Designing a nanobody against a thioesterase domain-containing protein

Target, a thioesterase domain-containing protein from Alphaproteobacteria: MSSSDVPEGFVAQNLIDPFEKLVGPIFERDEDGQRVTAFRVDERHLGADGTHIHEGQMMAFADASLGCTAYWDNDHTPCVTLSVQASFLAFPKLGDLVECRARFTRKTRSVLFVEAHFTVAGEPVMTASSLWKVLGAK

Starting nanobody, numbered sequentially rather than by an antibody scheme: EVQLVESGGGLVQAGGSLRLFCAASGFTISDYAIAWLRQAPGKRREWVALIHTDGNTEYADSVKDRFTISRDNAKNTVSLQMNSLKPEDTAIYFCARRARFIYALWGQGTQVTVSS

Backbone model:
Amino acid sequence: MSSSDVPEGFVAQNLIDPFEKLVGPIFERDEDGQRVTAFRVDERHLGADGTHIHEGQMMAFADASLGCTAYWDNDHTPCVTLSVQASFLAFPKLGDLVECRARFTRKTRSVLFVEAHFTVAGEPVMTASSLWKVLGAK
Amino acid sequence: EVQLVESGGGLVQAGGSLRLFCAASGFTISDYAIAWLRQAPGKRREWVALIHTDGNTEYADSVKDRFTISRDNAKNTVSLQMNSLKPEDTAIYFCARRARFIYALWGQGTQVTVSS
Repeated sequence: MSSSDVPEGFVAQNLIDPFEKLVGPIFERDEDGQRVTAFRVDERHLGADGTHIHEGQMMAFADASLGCTAYWDNDHTPCVTLSVQASFLAFPKLGDLVECRARFTRKTRSVLFVEAHFTVAGEPVMTASSLWKVLGAK
Repeated sequence: EVQLVESGGGLVQAGGSLRLFCAASGFTISDYAIAWLRQAPGKRREWVALIHTDGNTEYADSVKDRFTISRDNAKNTVSLQMNSLKPEDTAIYFCARRARFIYALWGQGTQVTVSS
């Protein structure tokens, strides 16, 4: 099963940086006005046991996905990561589709607060919270 | 030597039109998402329009249906056609190359002034 096969209802993001291409492809869809991002676990994402995901891949996906909310859902306002904190609840495995649903918990002129829940087949696997610096804020 | 250079700014009356150009040198413009942003006096720089590598476009609500972003791969340029201009469109306009959630390469900017 290729990680590049687009899951039903999704489109592939147009990734431009080399690191995101390594951790991707990343897929997205709209769910009642909310951005849902996803990736499929393939052999490149696995940890030492060859079956379960490396936690670093989940963190990379979290930064990319919460950043989509921070940037695209805030009028394309430039921003950078200040912090990402995650709680791991379960470990996705080869072939799993990991979905992320993020939302703003607060927007200020200079800092954006974004949290997210991550699921595999509807079951929670991780939660994250993050802070983003708005660039060019006065 | 990698550059973006804006041109086409000027003074125009409200209701008028103006076309801005963004020329790339040192790289192929179609390999990147290119944005137009603007900065009015005393305000922060705001996003105006974006053209993706696949040619899809997006617009800020304030300019939707009045501005059109397009790309000419043969000339290695992106342009912004601005119609039905309003005094609030007065700003320095910048083109920029998007890098993920920031703009990593900027032009020098071109002034657009819309008089009433």

All structures and binding changes described here are computational predictions, not experimental observations.

1. Problem: What do Phe101Pro and Ile102Met do together in the binder's CDR3 loop? Solution: Predicted binding is reduced. Phe101 lies against target Gly67, Cys68 and Tyr71 and shares a backbone hydrogen bond with target Cys79, while Ile102 touches target Leu135. The variant cannot be placed reliably. Proline lacks both an aromatic ring and a backbone NH, which may matter, but either replacement could be responsible.

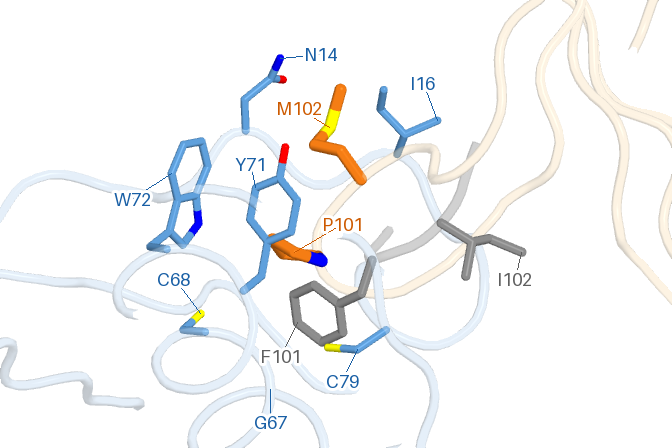
Phe101Pro and Ile102Met near target Tyr71 and Cys79, with old side chains gray, new ones orange and target residues blue. Here and below, any dashes link polar atoms that lie close in one sampled model; the text goes by what most predictions agree on, which may be fewer bonds.

2. Problem: How does the starting design respond to Leu50Phe in CDR2 with Ala99Ile in CDR3? Solution: Computed binding goes down. Leu50 rests on target Trp72, whereas Ala99 has no lasting partner. Extra bulk at either site may disturb the fit, but no dependable structure emerges to show how.

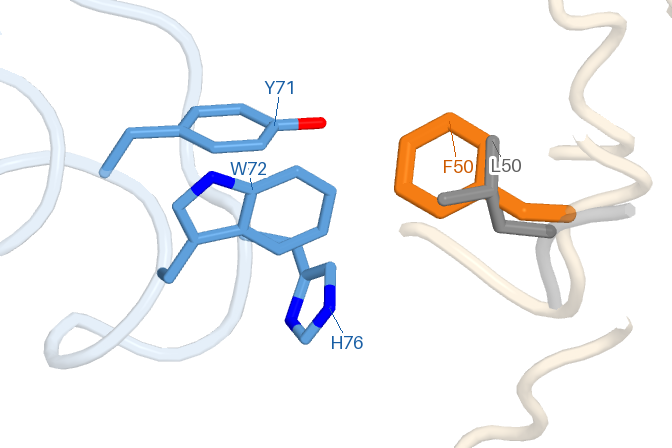
Leu50Phe beside target Tyr71, Trp72 and His76.

3. Problem: What follows from Ala99Met alone? Solution: The variant is expected to be a weaker binder, so the starting design remains the baseline. Alanine makes no consistent target contact and the variant's placement is uncertain, leaving the loss unexplained.

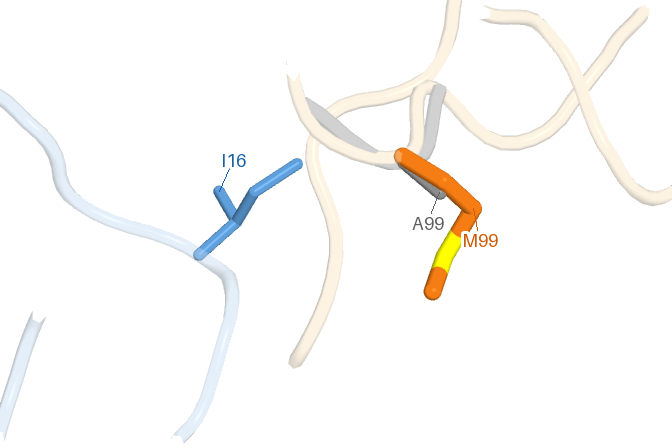
Ala99Met near target Ile16.

4. Problem: What is the effect of Ile102Tyr in CDR3? Solution: Predicted binding is improved, and this variant becomes the baseline. Isoleucine reaches only target Leu135, while the broader tyrosine also covers target Val80, a plausible gain in hydrophobic packing. The binder shifts as well: its Tyr32 meets target Asp17 and Pro18, and its Ala33 forms a backbone hydrogen bond with target Ile16. In exchange, binder Trp47 leaves target His76, and binder Leu50 and His52 leave target Trp72.

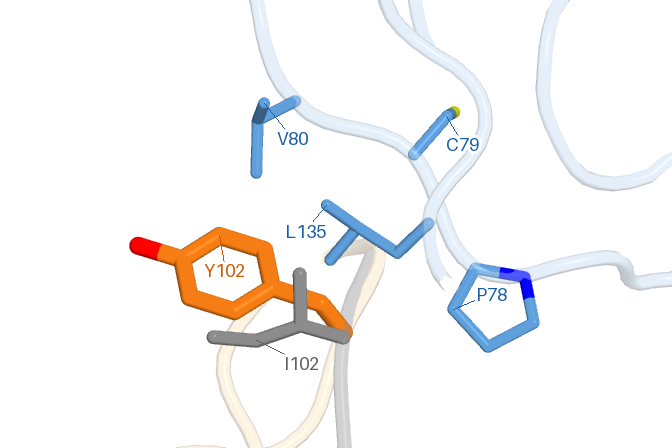
Ile102Tyr with target Val80 and Leu135.

5. Problem: How does Arg100Val in CDR3 affect this baseline? Solution: Computed binding goes down sharply. Arg100 forms a salt bridge with target Glu20, hydrogen-bonds to target Gln13 and leans on target Ala64. The variant has no convincing bound arrangement, probably because short, uncharged valine can neither reach nor complement the acidic partner.

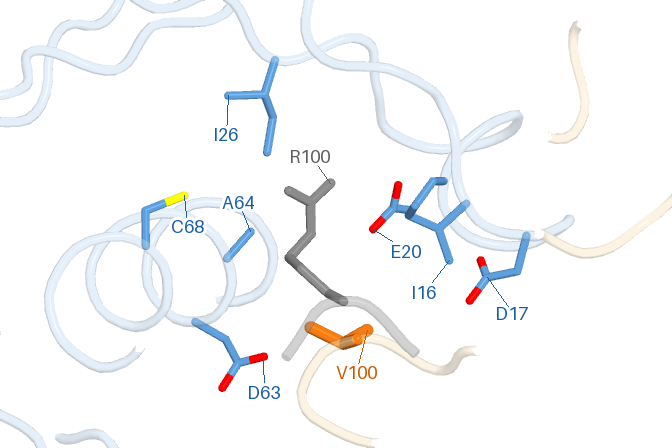
Arg100Val overlaid on the baseline pose, near target Asp17, Glu20 and Asp63.

6. Problem: What happens with Ala33Leu in CDR1? Solution: The predicted effect is strongly negative. Ala33 sits against target Ile16, close enough for their backbones to hydrogen-bond. Leucine may be too large for that approach, although its position cannot be modelled with confidence.

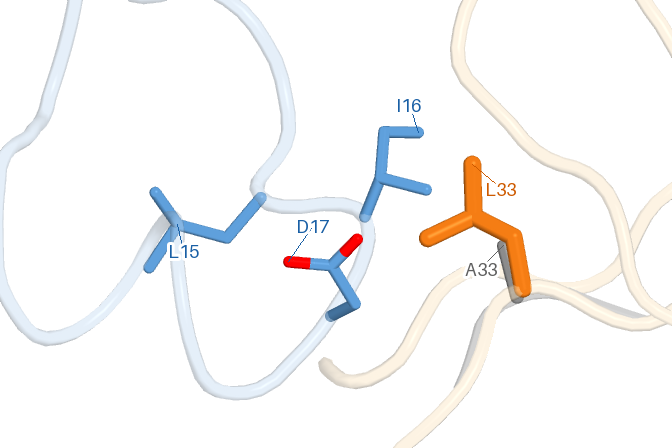
Ala33Leu overlaid on the baseline pose, beside target Leu15, Ile16 and Asp17.

7. Problem: What about an aromatic residue there, Ala33Tyr? Solution: Predicted binding is reduced. No reliable complex shows whether the contacts with target Ile16 survive. The penalty is milder than with leucine, so size alone does not set it, but both results suggest that little room is available.

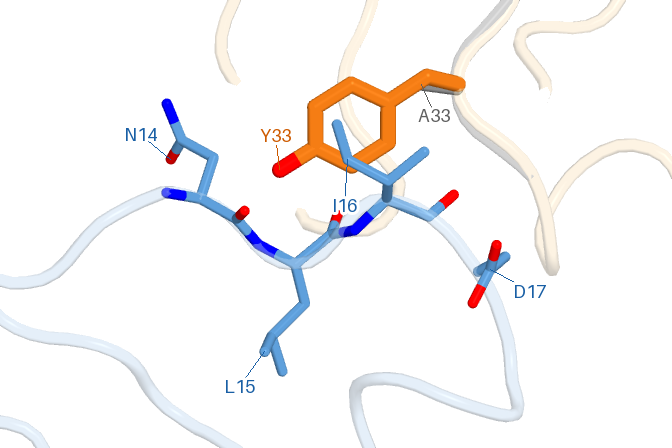
Ala33Tyr overlaid on the baseline pose, beside target Asn14 through Asp17.

8. Problem: What does Arg98Gln do in CDR3? Solution: Computed binding goes up, and Gln98 joins Tyr102 in the baseline. Arginine both presses against and hydrogen-bonds to target Tyr71. Glutamine keeps a hydrogen bond there and touches target Ile16. The binder moves, bringing its Trp47, His52 and Arg100 against target His76, Ile16 and Asp17, respectively, while giving up its Tyr32 contacts and Ala33 backbone bond. A shorter, neutral polar side chain may allow better seating.

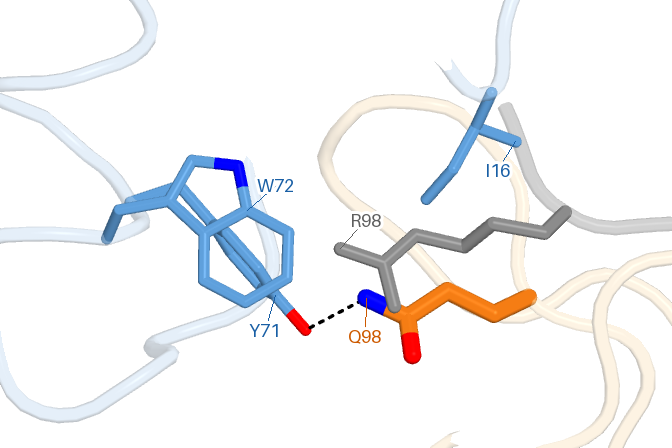
Arg98Gln among target Ile16, Tyr71 and Trp72.

9. Problem: How do Phe101Val and Tyr102Met fare together? Solution: This variant is expected to be a much weaker binder. Phe101 now nestles among target Ala64, Gly67, Tyr71, Trp72, Cys79 and Trp132, and Tyr102 covers target Val80 and Leu135. With both rings gone, no trustworthy complex is predicted. Lost packing is a likely cause, though the two effects cannot be separated.

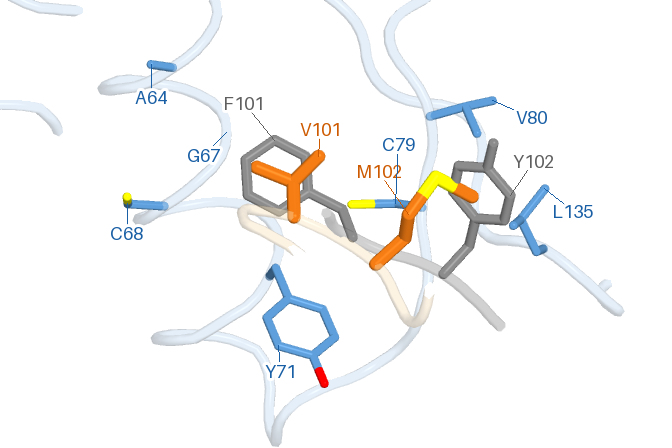
Phe101Val and Tyr102Met with target Ala64, Tyr71, Val80 and Leu135.

10. Problem: What does Ala99Met do alongside Gln98 and Tyr102? Solution: Predicted binding is essentially unchanged, and the baseline stays. Either side chain only grazes target Ile16, and binder Arg100 loses its contact with target Asp17. The contrast with variant 3 shows that a replacement's effect can depend on the surrounding sequence.

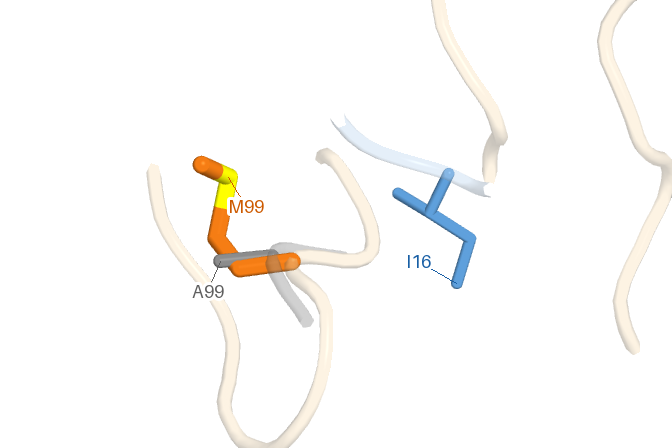
Ala99Met beside target Ile16.

11. Problem: What comes of Glu58Tyr in CDR2? Solution: Predicted binding is greatly reduced. Glu58 merely brushes target Asn14 and Trp72, and the variant's orientation is unresolved. Such light contacts do not explain so large a loss.

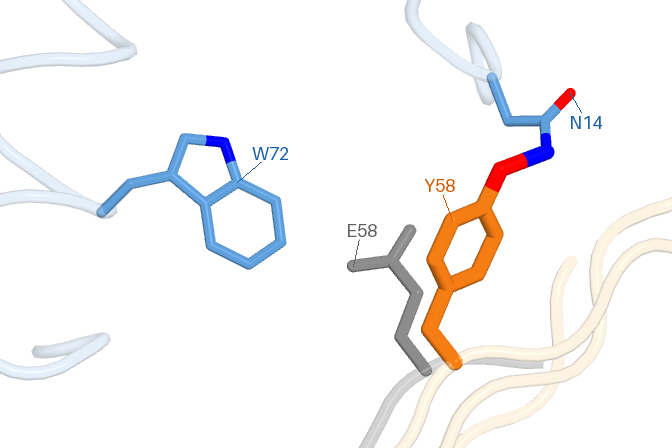
Glu58Tyr near target Asn14 and Trp72.

12. Problem: What results from pairing Asn56Asp in CDR2 with Ala99Met? Solution: The predicted effect is positive, and both enter the baseline. Asn56 hydrogen-bonds to target Asn14, whereas Asp56 only skims it and binder Asp54 takes up the bond. Position 99 still hardly reaches target Ile16, which binder Gln98 now leaves. Since Ala99Met alone is neutral on the same baseline, Asn56Asp probably drives the gain, by itself or together with methionine.

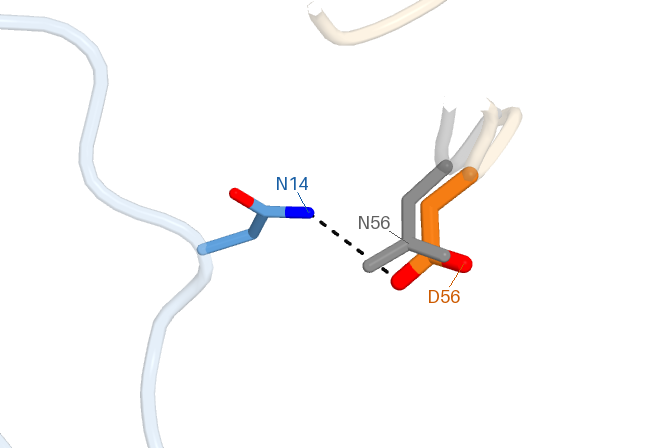
Asn56Asp next to target Asn14.

13. Problem: How does Tyr103Thr in CDR3 change things? Solution: Computed binding goes down steeply. Tyr103 hydrogen-bonds to target Tyr71 and lies against both that ring and target Pro78. Threonine holds no stable contact: it also has a hydroxyl, but presumably lacks the necessary reach and flat surface.

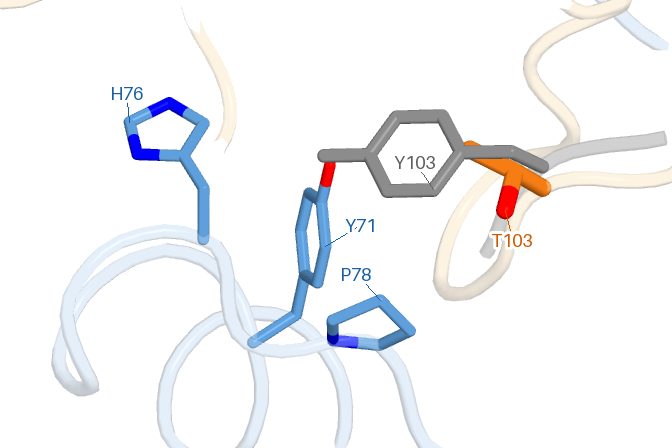
Tyr103Thr with target Tyr71, His76 and Pro78.

14. Problem: What is the effect of Gln98Leu? Solution: A weaker binder is expected. Leucine trades the hydrogen bond to target Tyr71 for packing against target Ile16, Tyr71 and Trp72. Binder Leu50 and His52 settle on target Trp72, His52 leaves target Ile16, and binder Glu58 hydrogen-bonds to target His76. The added contacts apparently fail to make up for those lost.

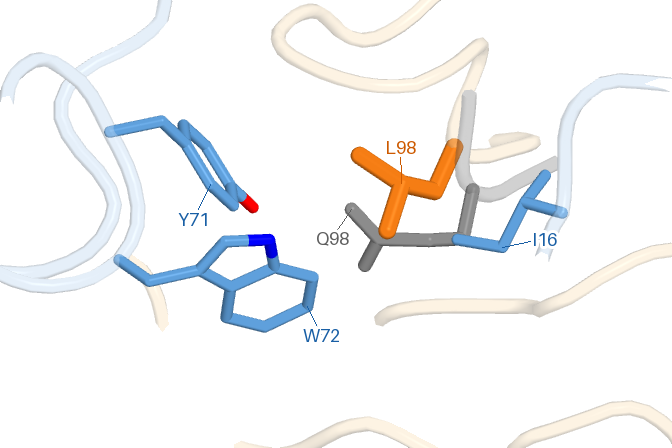
Gln98Leu among target Ile16, Tyr71 and Trp72.

15. Problem: What happens when Glu58Asp shortens the side chain but keeps its charge? Solution: The predicted effect is negative. Glutamate's faint touch on target Trp72 disappears with aspartate. That is a thin explanation, but the result suggests that charge alone is not enough here.

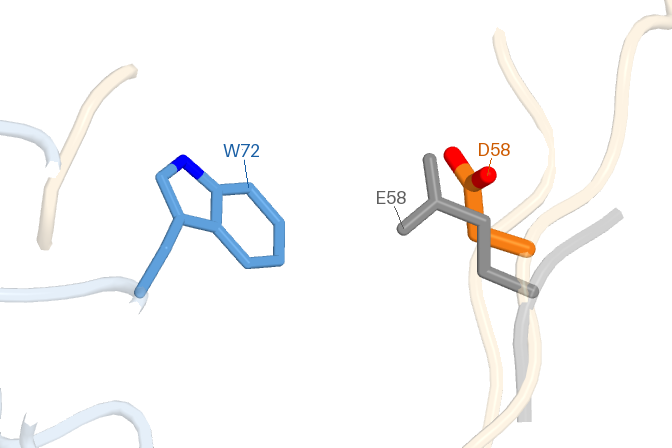
Glu58Asp near target Trp72.

16. Problem: How does the baseline respond to the reversal Gln98Arg? Solution: Predicted binding is greatly reduced, so glutamine stays. Arginine rests on target Tyr71 without the hydrogen bond. Binder Phe101 gains contact with target Cys68, but binder Trp47, His52 and Asp54 lose their links to target His76, Ile16 and Asn14, respectively. The longer, charged side chain seems to unsettle the wider interface.

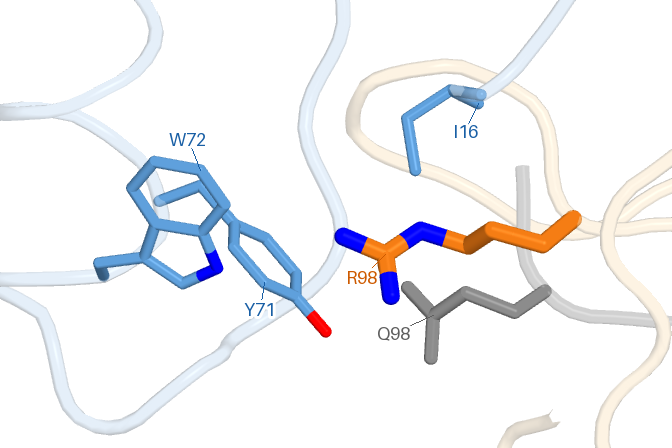
Gln98Arg among target Ile16, Tyr71 and Trp72.

The best design overall is variant 12, carrying Asn56Asp, Arg98Gln, Ala99Met and Ile102Tyr: EVQLVESGGGLVQAGGSLRLFCAASGFTISDYAIAWLRQAPGKRREWVALIHTDGDTEYADSVKDRFTISRDNAKNTVSLQMNSLKPEDTAIYFCARQMRFYYALWGQGTQVTVSS

It is expected to be a much stronger binder than the starting nanobody, and its interface is modelled with moderate confidence.

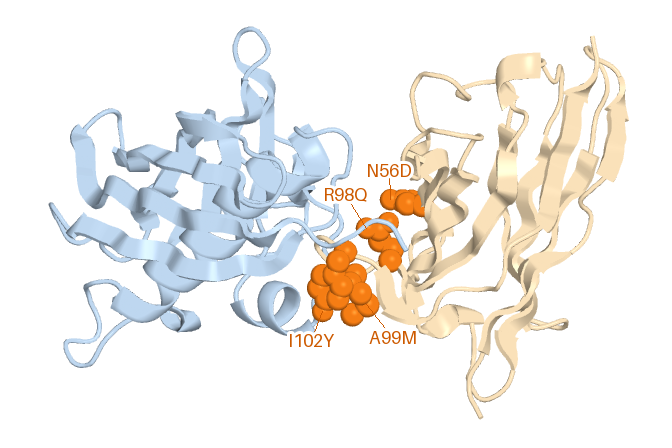
The final complex, with the target pale blue, the binder pale orange and side chains that differ from the start as orange spheres.

Against this target, the predictions favor an interface carried by CDR3, with a positive charge followed by aromatic rings. Arg100 pairs with target Glu20 and Asp63. Phe101 fills the site around target Tyr71, Trp72 and Trp132 while bonding to the backbone of target Cys79. Tyr102 covers target Val80 and Leu135, and Tyr103 engages target Tyr71 and Pro78. At position 98, neutral glutamine, hydrogen-bonded to target Tyr71, is preferred over leucine or arginine.

Around that core, the predictions favor small Ala33 against target Ile16, Asp56 (tested only with Met99) and Glu58, whose role remains unclear. Binder Trp47 adds packing against target Trp72 and His76, and binder His52 and Asp54 meet target Asn14, though no variant tests these residues. The predictions argue against enlarging position 33, exchanging Arg100 for a short hydrophobic residue, stripping CDR3 of its rings, or assuming that more contacts make a better design.